# Nanobody against a nitroreductase domain-containing protein: what each mutation did

The target is a nitroreductase domain-containing protein from the Rhizobium/Agrobacterium group, and the binder is a 114-residue nanobody. No laboratory data were used: the structures and the binding outcomes alike are computed predictions.

Target: MLKSVVSAGALHPTKCVIIGQRHSPIAYNDTCDEFLSVRVRDIASIDAFLAICHSVLPEADGDWLALIVDIRDLSTVYSNCASLLWRDAGAIIQAMALVAESHNMAFCPLGILGQEIVSALLPNTHYYVPVGVAALGLEKR

Starting design: QVQLVESGGGLVQAGGSLRLSCAASGSISRIYRRGWYRQAPGKQRELVAAIYADGGANYADSVKGRFTLSRDNAKNTVYLQMNSLKPEDTAVYYCNVGYFGRYWGQGTQVTVSS

Predicted complex (target, then binder):
Amino acid sequence: MLKSVVSAGALHPTKCVIIGQRHSPIAYNDTCDEFLSVRVRDIASIDAFLAICHSVLPEADGDWLALIVDIRDLSTVYSNCASLLWRDAGAIIQAMALVAESHNMAFCPLGILGQEIVSALLPNTHYYVPVGVAALGLEKR
Amino acid sequence: QVQLVESGGGLVQAGGSLRLSCAASGSISRIYRRGWYRQAPGKQRELVAAIYADGGANYADSVKGRFTLSRDNAKNTVYLQMNSLKPEDTAVYYCNVGYFGRYWGQGTQVTVSS
Repeated sequence: MLKSVVSAGALHPTKCVIIGQRHSPIAYNDTCDEFLSVRVRDIASIDAFLAICHSVLPEADGDWLALIVDIRDLSTVYSNCASLLWRDAGAIIQAMALVAESHNMAFCPLGILGQEIVSALLPNTHYYVPVGVAALGLEKR
Repeated sequence: QVQLVESGGGLVQAGGSLRLSCAASGSISRIYRRGWYRQAPGKQRELVAAIYADGGANYADSVKGRFTLSRDNAKNTVYLQMNSLKPEDTAVYYCNVGYFGRYWGQGTQVTVSS
């Protein structure tokens, strides 16, 4: 079920990373349809990310999904790349929400972007734009 | 409610080893990421290492290769094995459950003499 939700929204150039308290950060690789472990460059930024997420949604016990765009992959984007970036992020989040509902999973987009995950995982942060965070739970009832 | 008890601190010579323990009471310790922080006199508290529920761990660069974090879920306890200790490791060490500032122990002093 988690893979179905993530794959529904994993469109180039947007990448998905899963952060939680059960495992080290993992990223979805759409080429092989697998989750891969991600090297943590800055452990304090992971802690900051989790603190912010819990402050926004204190009752959530599941994982956090972070969406990140490598702006170098926007070479196919048109004269208004910045606007398309945010529109596509919204469409991706909606697709993930629909798939989560079909699997009876809790899915809650947050009003934060997730800069802390860019800082935690990626070396040249200038090339990466965090475009959204969502809470993802197991079963909603 | 969660209660955390740190132990294992003390005085050790540079190059020596210590093993810190953090026992937790309560049900959330099996689900939540557990961390060790330290605070030296006159400095901000800093994250040293964090361990996830599945046993994976991440470390600050200053302690990588010298410190090893592990957990025993049956005992609700995490352990910080500190090897090759340096005087700059001198601090009060605190354990934590969840995220920064939510559940803290009392702290255990680690002093590394040259």

Residues are numbered sequentially along each chain. The starting design sat on a target loop (Gln21 to Ser24) and a neighbouring helix (Ile43 to His54). In CDR1, binder Tyr32 lay against target Gln21, while Arg33 formed a salt bridge with target Asp47 and a backbone hydrogen bond to Gln21. In CDR2, Tyr52 covered Gln21, His23 and Ser24, Ala53 and Asp54 made backbone-to-backbone hydrogen bonds with Gln21 and Arg22, and Asn58 met Val40 and Ile43. Framework Tyr37 and Leu47 reached Asp47, Leu47 also touching Ile43, and CDR3 Tyr99 rested on Ala51 and His54. This was the first current lead.

## Step 1: p.Ile31Leu + p.Tyr32Asn + p.Asn58Tyr

Ile31 only grazed target Gln21 and Arg22, Tyr32 lay on Gln21, and Asn58 sat against Val40 and Ile43. The triple mutant was a poorer predicted binder, so the lead stayed. The model gave no reliable placement for the new side chains. Tyrosine is much bulkier than asparagine, so crowding at position 58 may have contributed, but the three changes can't be separated.

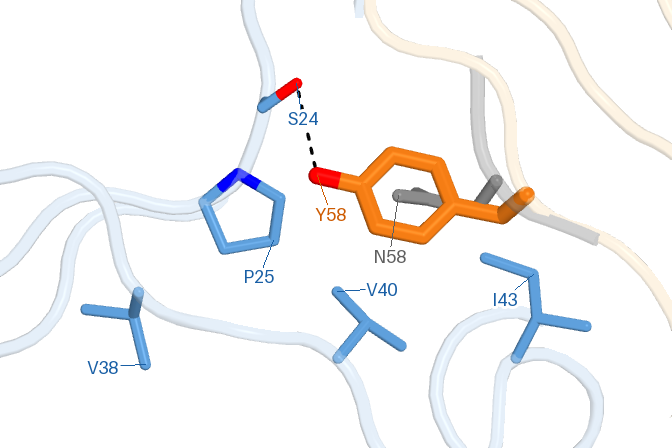
Close-up of p.Asn58Tyr, old side chain gray, new one orange, with target Ser24, Pro25, Val38, Val40 and Ile43 in blue. Here and below, any dashes link polar atoms that lie close in one sampled model; the description keeps to bonds found in a majority of the models.

## Step 2: p.Asp54Ser

Binder Asp54 touched target Arg22 and His23, and its backbone was hydrogen bonded to the backbone of Arg22. The mutation brought a large predicted loss and was dropped. No trustworthy pose came back. Serine has no negative charge, so the likely cost was losing an acidic group beside the positively charged Arg22.

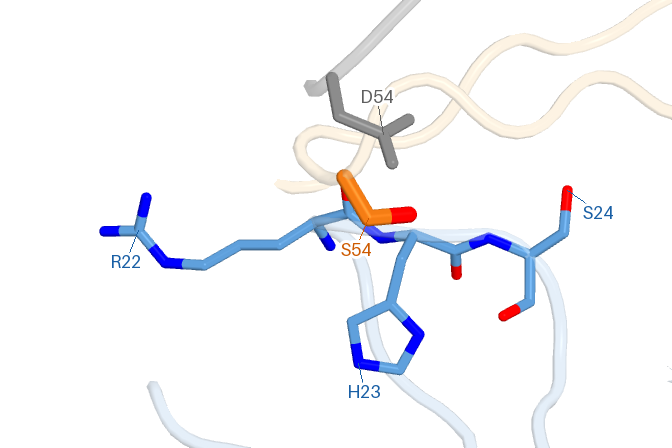
Close-up of p.Asp54Ser, laid onto the earlier design's pose, with target Arg22, His23 and Ser24.

## Step 3: p.Tyr32Ser + p.Tyr52His + p.Asp54Gly

These mutations changed three contact residues: Tyr32 on target Gln21, Tyr52 on Gln21, His23 and Ser24, and Asp54 on Arg22 and His23. The variant came out far behind in the prediction, and the lead was kept. Its new contacts could not be modelled with confidence. Two large aromatic side chains and one acidic group were removed together, which probably stripped away much of the contact with the loop; their shares are unknown.

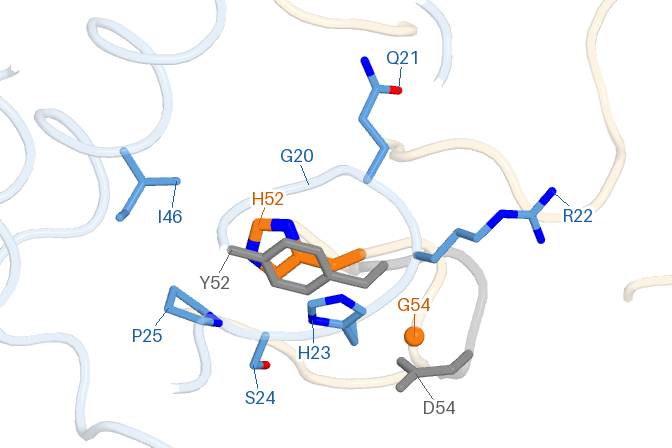
Close-up of p.Tyr52His and p.Asp54Gly, laid onto the earlier design's pose, with target Gly20, Gln21, Arg22, His23, Ser24, Pro25 and Ile46.

## Step 4: p.Ser27Asp

Ser27, at the start of CDR1, had no steady contact with the target. Even so, the mutant was far inferior by the score and was not carried forward. The variant had no dependable pose, and the contacts don't explain the drop.

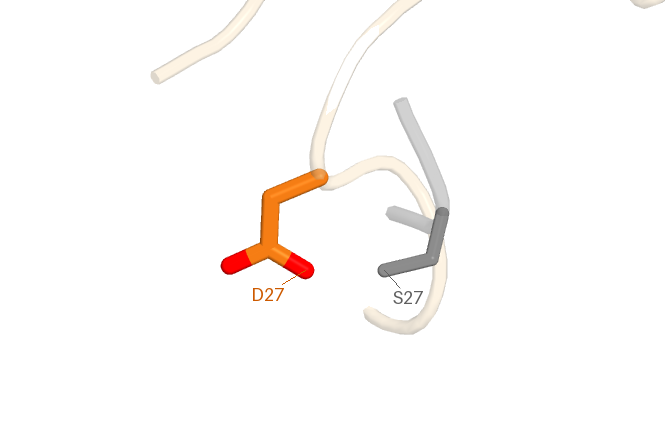
Close-up of p.Ser27Asp, laid onto the earlier design's pose, with no target residue close enough to be drawn.

## Step 5: p.Arg33Tyr + p.Asp54Glu + p.Tyr59Pro

Arg33 held the salt bridge to target Asp47 and lay on Gln21 and Leu50. Asp54 covered Arg22 and His23, while Tyr59 made only slight contact with Ile43. A large predicted loss followed, leaving the lead unchanged. The new side chains could not be placed reliably. Tyrosine cannot replace arginine's positive charge opposite Asp47, a plausible part of the loss, though the other two mutations may share it.

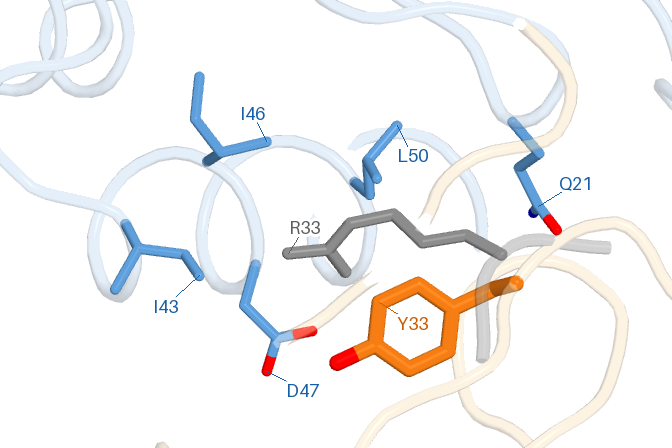
Close-up of p.Arg33Tyr, laid onto the earlier design's pose, with target Gln21, Ile43, Ile46, Asp47 and Leu50.

## Step 6: p.Tyr52Ile + p.Gly56Asp + p.Phe100Tyr

Tyr52 rested on target Gln21, His23 and Ser24. Gly56 was just within reach of Ser24, and Phe100 of Asp47. By the score, this combination was far inferior, and it was discarded. The model offered no firm view of the new contacts. Isoleucine lacks tyrosine's aromatic ring and hydroxyl, which may have weakened the hold on the loop, but nothing here isolates that mutation.

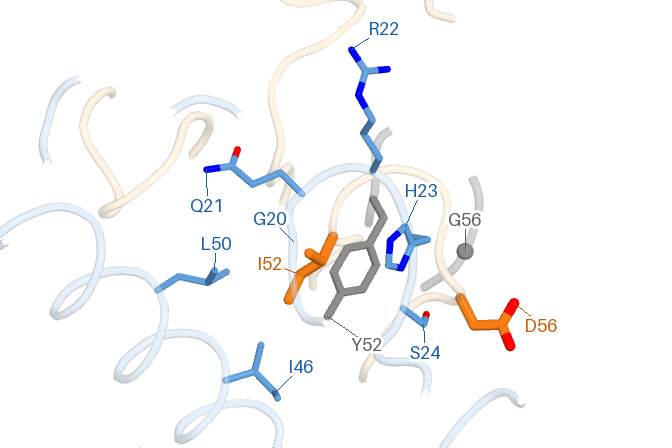
Close-up of p.Tyr52Ile and p.Gly56Asp, laid onto the earlier design's pose, with target Gly20, Gln21, Arg22, His23, Ser24, Ile46 and Leu50.

## Step 7: p.Arg30Ile + p.Tyr32Asn + p.Gly56Thr

Arg30 had no steady target contact, Tyr32 lay on Gln21, and Gly56 scarcely met Ser24. The triple mutant was a better predicted binder and became the current lead. Asn32 now hydrogen bonded to Gln21, and Tyr37 gained contact with Asp47, while Asp54 lost its side-chain contact with Arg22 but kept the backbone bond. Ile30 still touched nothing steadily, and Thr56 stayed at the edge of Ser24. A polar asparagine suits a polar glutamine, which may have helped, though the gain belongs to the set.

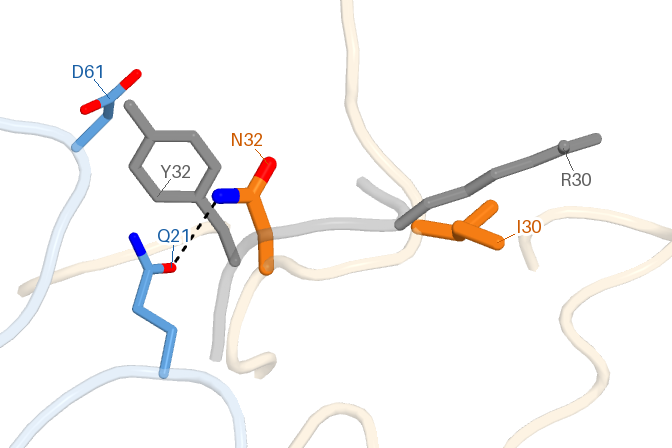
Close-up of p.Tyr32Asn and p.Arg30Ile, with target Gln21 and Asp61.

## Step 8: p.Ile31Leu + p.Asn32Trp

In the new lead, Ile31 grazed target Gln21 and Arg22, and Asn32 was hydrogen bonded to Gln21. The double mutant fell far behind in the prediction, so that lead stood. No pose was secure enough to read contacts from. Tryptophan is far larger than asparagine and lacks its amide, so it was probably a poor replacement beside Gln21, with Leu31 as a possible accomplice.

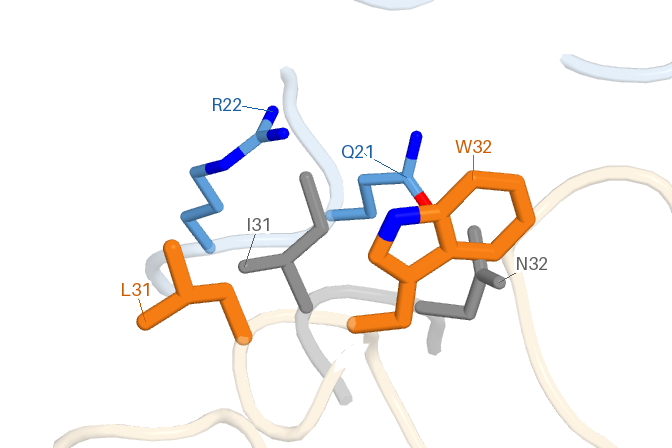
Close-up of p.Asn32Trp and p.Ile31Leu, with target Gln21 and Arg22.

## Step 9: p.Ile31Asn + p.Tyr52Asn + p.Asp54Tyr

Ile31 made marginal contact with Gln21 and Arg22. Tyr52 covered Gln21, His23 and Ser24, and Asp54 touched His23 while its backbone bonded to Arg22. This was a much poorer predicted binder, and it went no further. Its contacts remained unresolved. The set removed the ring at 52 and the negative charge at 54, either of which could have hurt.

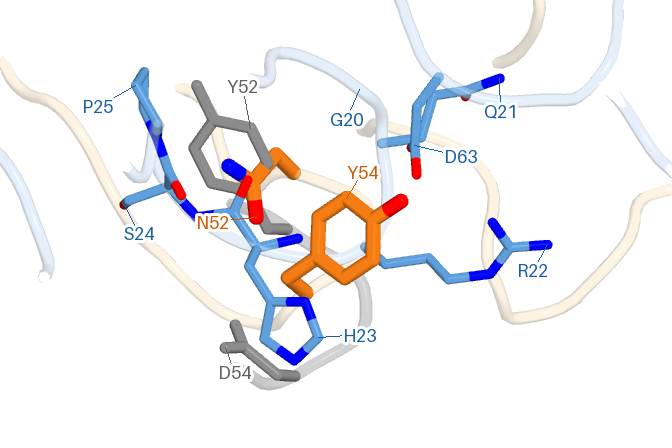
Close-up of p.Tyr52Asn and p.Asp54Tyr, laid onto the earlier design's pose, with target Gly20, Gln21, Arg22, His23, Ser24, Pro25 and Asp63.

## Step 10: p.Tyr52Ile + p.Asp54Ser + p.Arg102Glu

Tyr52 and Asp54 had the loop contacts just described, and CDR3 Arg102 came only marginally near target His54 and Pro58. The outcome was a large predicted loss, with no change of lead. Again the variant lacked a credible pose. Asp54Ser had already been costly alone in the starting design, so it probably contributed here; the other two effects are unresolved.

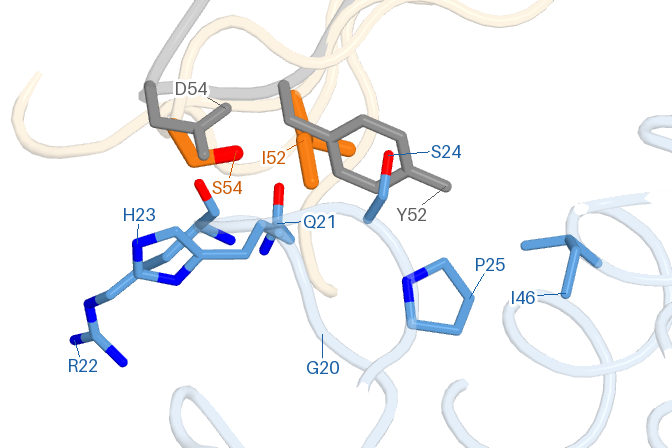
Close-up of p.Tyr52Ile and p.Asp54Ser, laid onto the earlier design's pose, with target Gly20, Gln21, Arg22, His23, Ser24, Pro25 and Ile46.

## Step 11: p.Asn58Thr

Asn58, late in CDR2, sat against target Val40 and Ile43. The single mutant was far inferior by the score and was rejected. How Thr58 would sit could not be settled. Threonine lacks asparagine's amide, but the listed contacts don't show why that should matter so much.

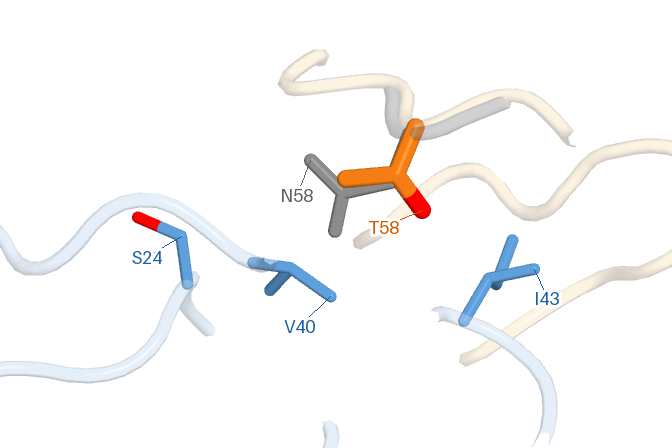
Close-up of p.Asn58Thr, with target Ser24, Val40 and Ile43.

## Step 12: p.Arg33Phe

Arg33 still made its salt bridge with target Asp47, touched Gln21 and Leu50, and used its backbone to hydrogen bond Gln21. Phenylalanine made the design a far poorer predicted binder, and Arg33 was retained. The model could not position Phe33 convincingly. An uncharged ring cannot form a salt bridge, so Asp47 probably lost its charged partner.

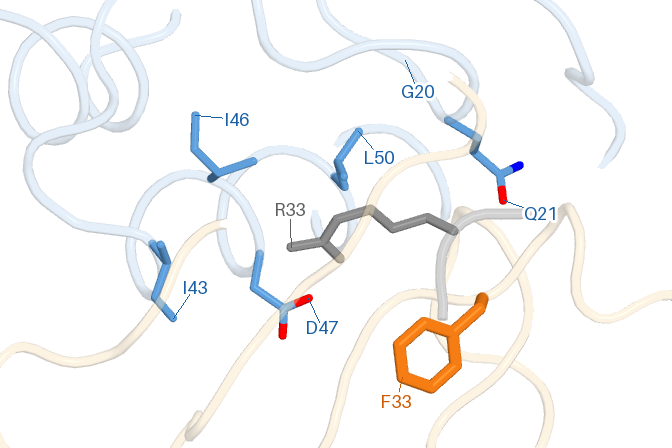
Close-up of p.Arg33Phe, laid onto the earlier design's pose, with target Gly20, Gln21, Ile43, Ile46, Asp47 and Leu50.

## Step 13: p.Ile31Thr + p.Tyr59Phe

Ile31 brushed target Gln21 and Arg22, and Tyr59 brushed Ile43. The pair came out ahead in the prediction and was carried forward as the current lead. Thr31 had no steady contact, and Phe59 still only skimmed Ile43. Elsewhere, Asp54 regained contact with Arg22 and the Thr56 side chain hydrogen bonded to the backbone of Ser24, while Asn32 lost its hydrogen bond to Gln21. The gain may therefore come from resettling of CDR2, but neither mutation can claim it alone.

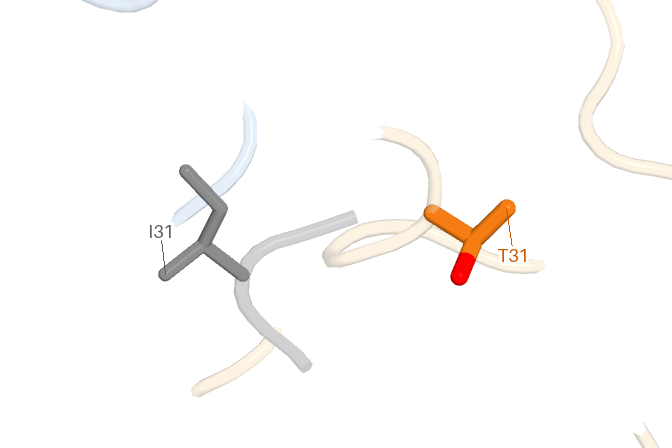
Close-up of p.Ile31Thr, the old binder laid onto the new pose, with no target residue close enough to be drawn.

## Step 14: p.Tyr52His + p.Asp54Gln + p.Asn58Trp

All three old residues were in contact: Tyr52 with Gln21, His23 and Ser24, Asp54 with Arg22 and His23, and Asn58 with Val40 and Ile43. The variant suffered a large predicted loss, and the lead held. No contacts could be assigned with confidence. Glutamine is polar but uncharged, so it cannot offer Arg22 the negative charge of aspartate; the bulk of Trp58 is another possible cause.

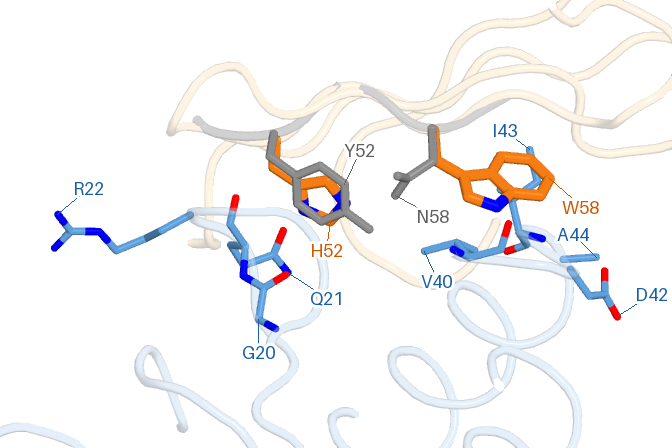
Close-up of p.Tyr52His and p.Asn58Trp, laid onto the earlier design's pose, with target Gly20, Gln21, Arg22, Val40, Asp42, Ile43 and Ala44.

## Step 15: p.Arg33Ser + p.Tyr52Phe

Arg33 paired with target Asp47, and Tyr52 covered Gln21, His23 and Ser24. This double mutant ranked far behind in the prediction and was set aside. Its pose was too uncertain to interpret. Serine removes the charge facing Asp47, a likely contributor; whether Phe52, which keeps the ring but loses the hydroxyl, also hurt is unknown.

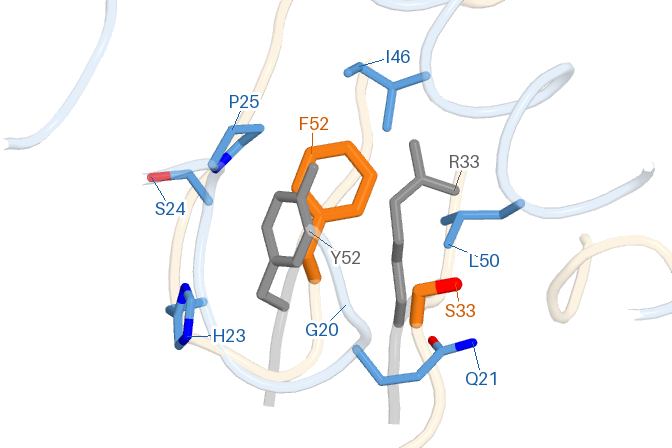
Close-up of p.Tyr52Phe and p.Arg33Ser, laid onto the earlier design's pose, with target Gly20, Gln21, His23, Ser24, Pro25, Ile46 and Leu50.

## Step 16: p.Phe100Ala

Phe100, in CDR3, had no steady target contact in the current lead. The single mutant was superior by the score and replaced it. The backbone of Ala100 now hydrogen bonded to target Asp47, and neighbouring Tyr99 touched Asp47 while giving up its contact and hydrogen bond with Gln21. The smaller side chain probably let CDR3 settle closer to Asp47.

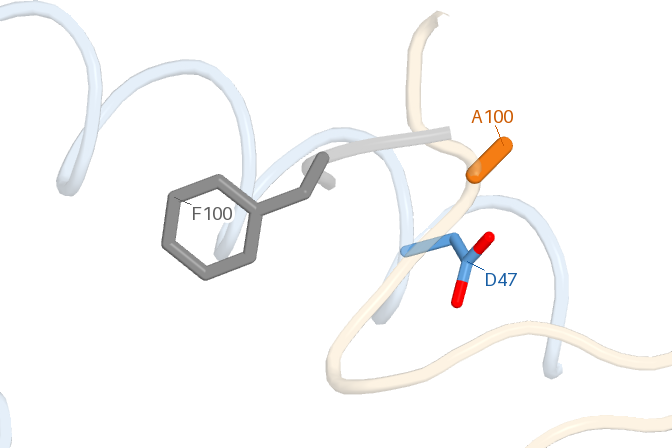
Close-up of p.Phe100Ala, the old binder laid onto the new pose, with target Asp47.

## Step 17: p.Tyr52Lys + p.Phe59His

Tyr52 now covered target Gln21, Arg22, His23 and Ser24, and Phe59 lightly met Ile43. The double mutant was a far poorer predicted binder, so the lead did not move. Neither new side chain had a dependable position. Lysine would bring a positive charge towards Arg22, a likely source of repulsion, although His59 may also have cost something.

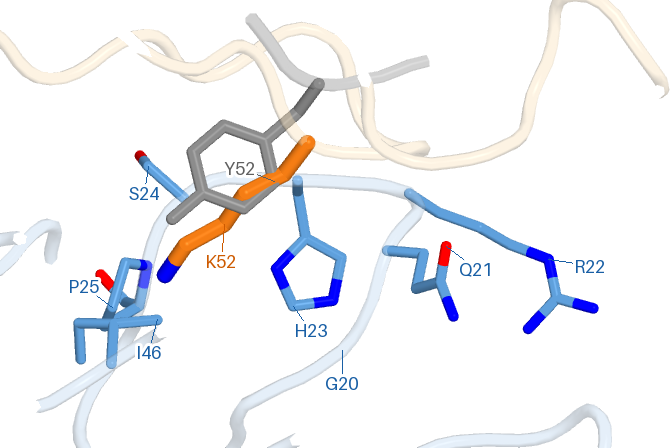
Close-up of p.Tyr52Lys, laid onto the earlier design's pose, with target Gly20, Gln21, Arg22, His23, Ser24, Pro25 and Ile46.

## Step 18: p.Phe59Met + p.Gly98Arg

Phe59 skimmed target Ile43, and Gly98 came just close enough to meet Gln21, Asp47 and Leu50. The result was a large predicted loss, and the mutations were not kept. The modelled pose was not reliable. Arginine's charge could suit Asp47, so its size, where glycine had been, is the likelier problem; Met59 remains a possible contributor.

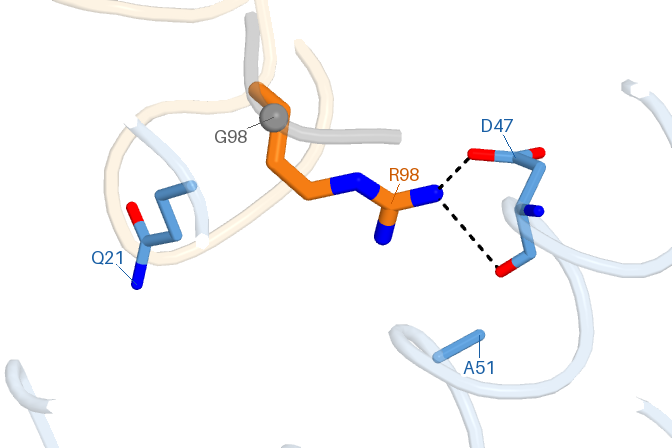
Close-up of p.Gly98Arg, with target Gln21, Asp47 and Ala51.

## The final design and what this target wants

The lead from step 16 was the overall best, with a large predicted gain over the start. It carried p.Arg30Ile + p.Ile31Thr + p.Tyr32Asn + p.Gly56Thr + p.Tyr59Phe + p.Phe100Ala.

Final design: QVQLVESGGGLVQAGGSLRLSCAASGSISITNRRGWYRQAPGKQRELVAAIYADGTANFADSVKGRFTLSRDNAKNTVYLQMNSLKPEDTAVYYCNVGYAGRYWGQGTQVTVSS

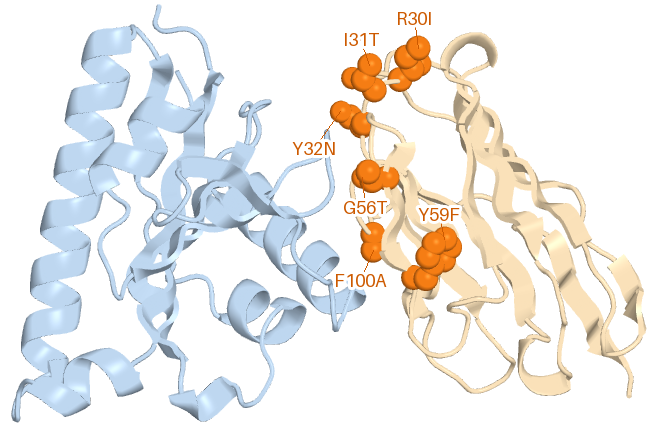
The whole final complex, target pale blue and binder pale orange, with the side chains that differ from the start as orange spheres.

Its interface was predicted with moderate confidence. The predictions favored keeping Arg33 as the positive partner for target Asp47: phenylalanine failed alone, and tyrosine and serine failed in combinations. They also favored Asp54 beside Arg22. Serine failed there alone, and no other replacement succeeded, including glutamate, which keeps the charge but was tested only in a group.

Tyr52 appeared best left as a tyrosine over the Gln21 to Ser24 loop, though every replacement came with other mutations. Asn58 also looked worth keeping against Val40 and Ile43: threonine failed alone, and bulky aromatics failed in groups.

Position 32 depended on its company. Asparagine was in one losing set and one winning set, so a small polar residue near Gln21 is reasonable but unproven. Thr56, whose side chain bonded to the backbone of Ser24, and Phe59, at the edge of Ile43, also arrived in winning sets.

In CDR3, the predictions favored a small residue at 100, leaving Tyr99 to cover Asp47, Leu50, Ala51 and His54. Large side chains at 98 are best avoided, with some doubt, as is an acidic residue at 27, for reasons the contacts don't reveal. One blemish remained: framework Lys64 lay near target Arg39, placing like charges close together.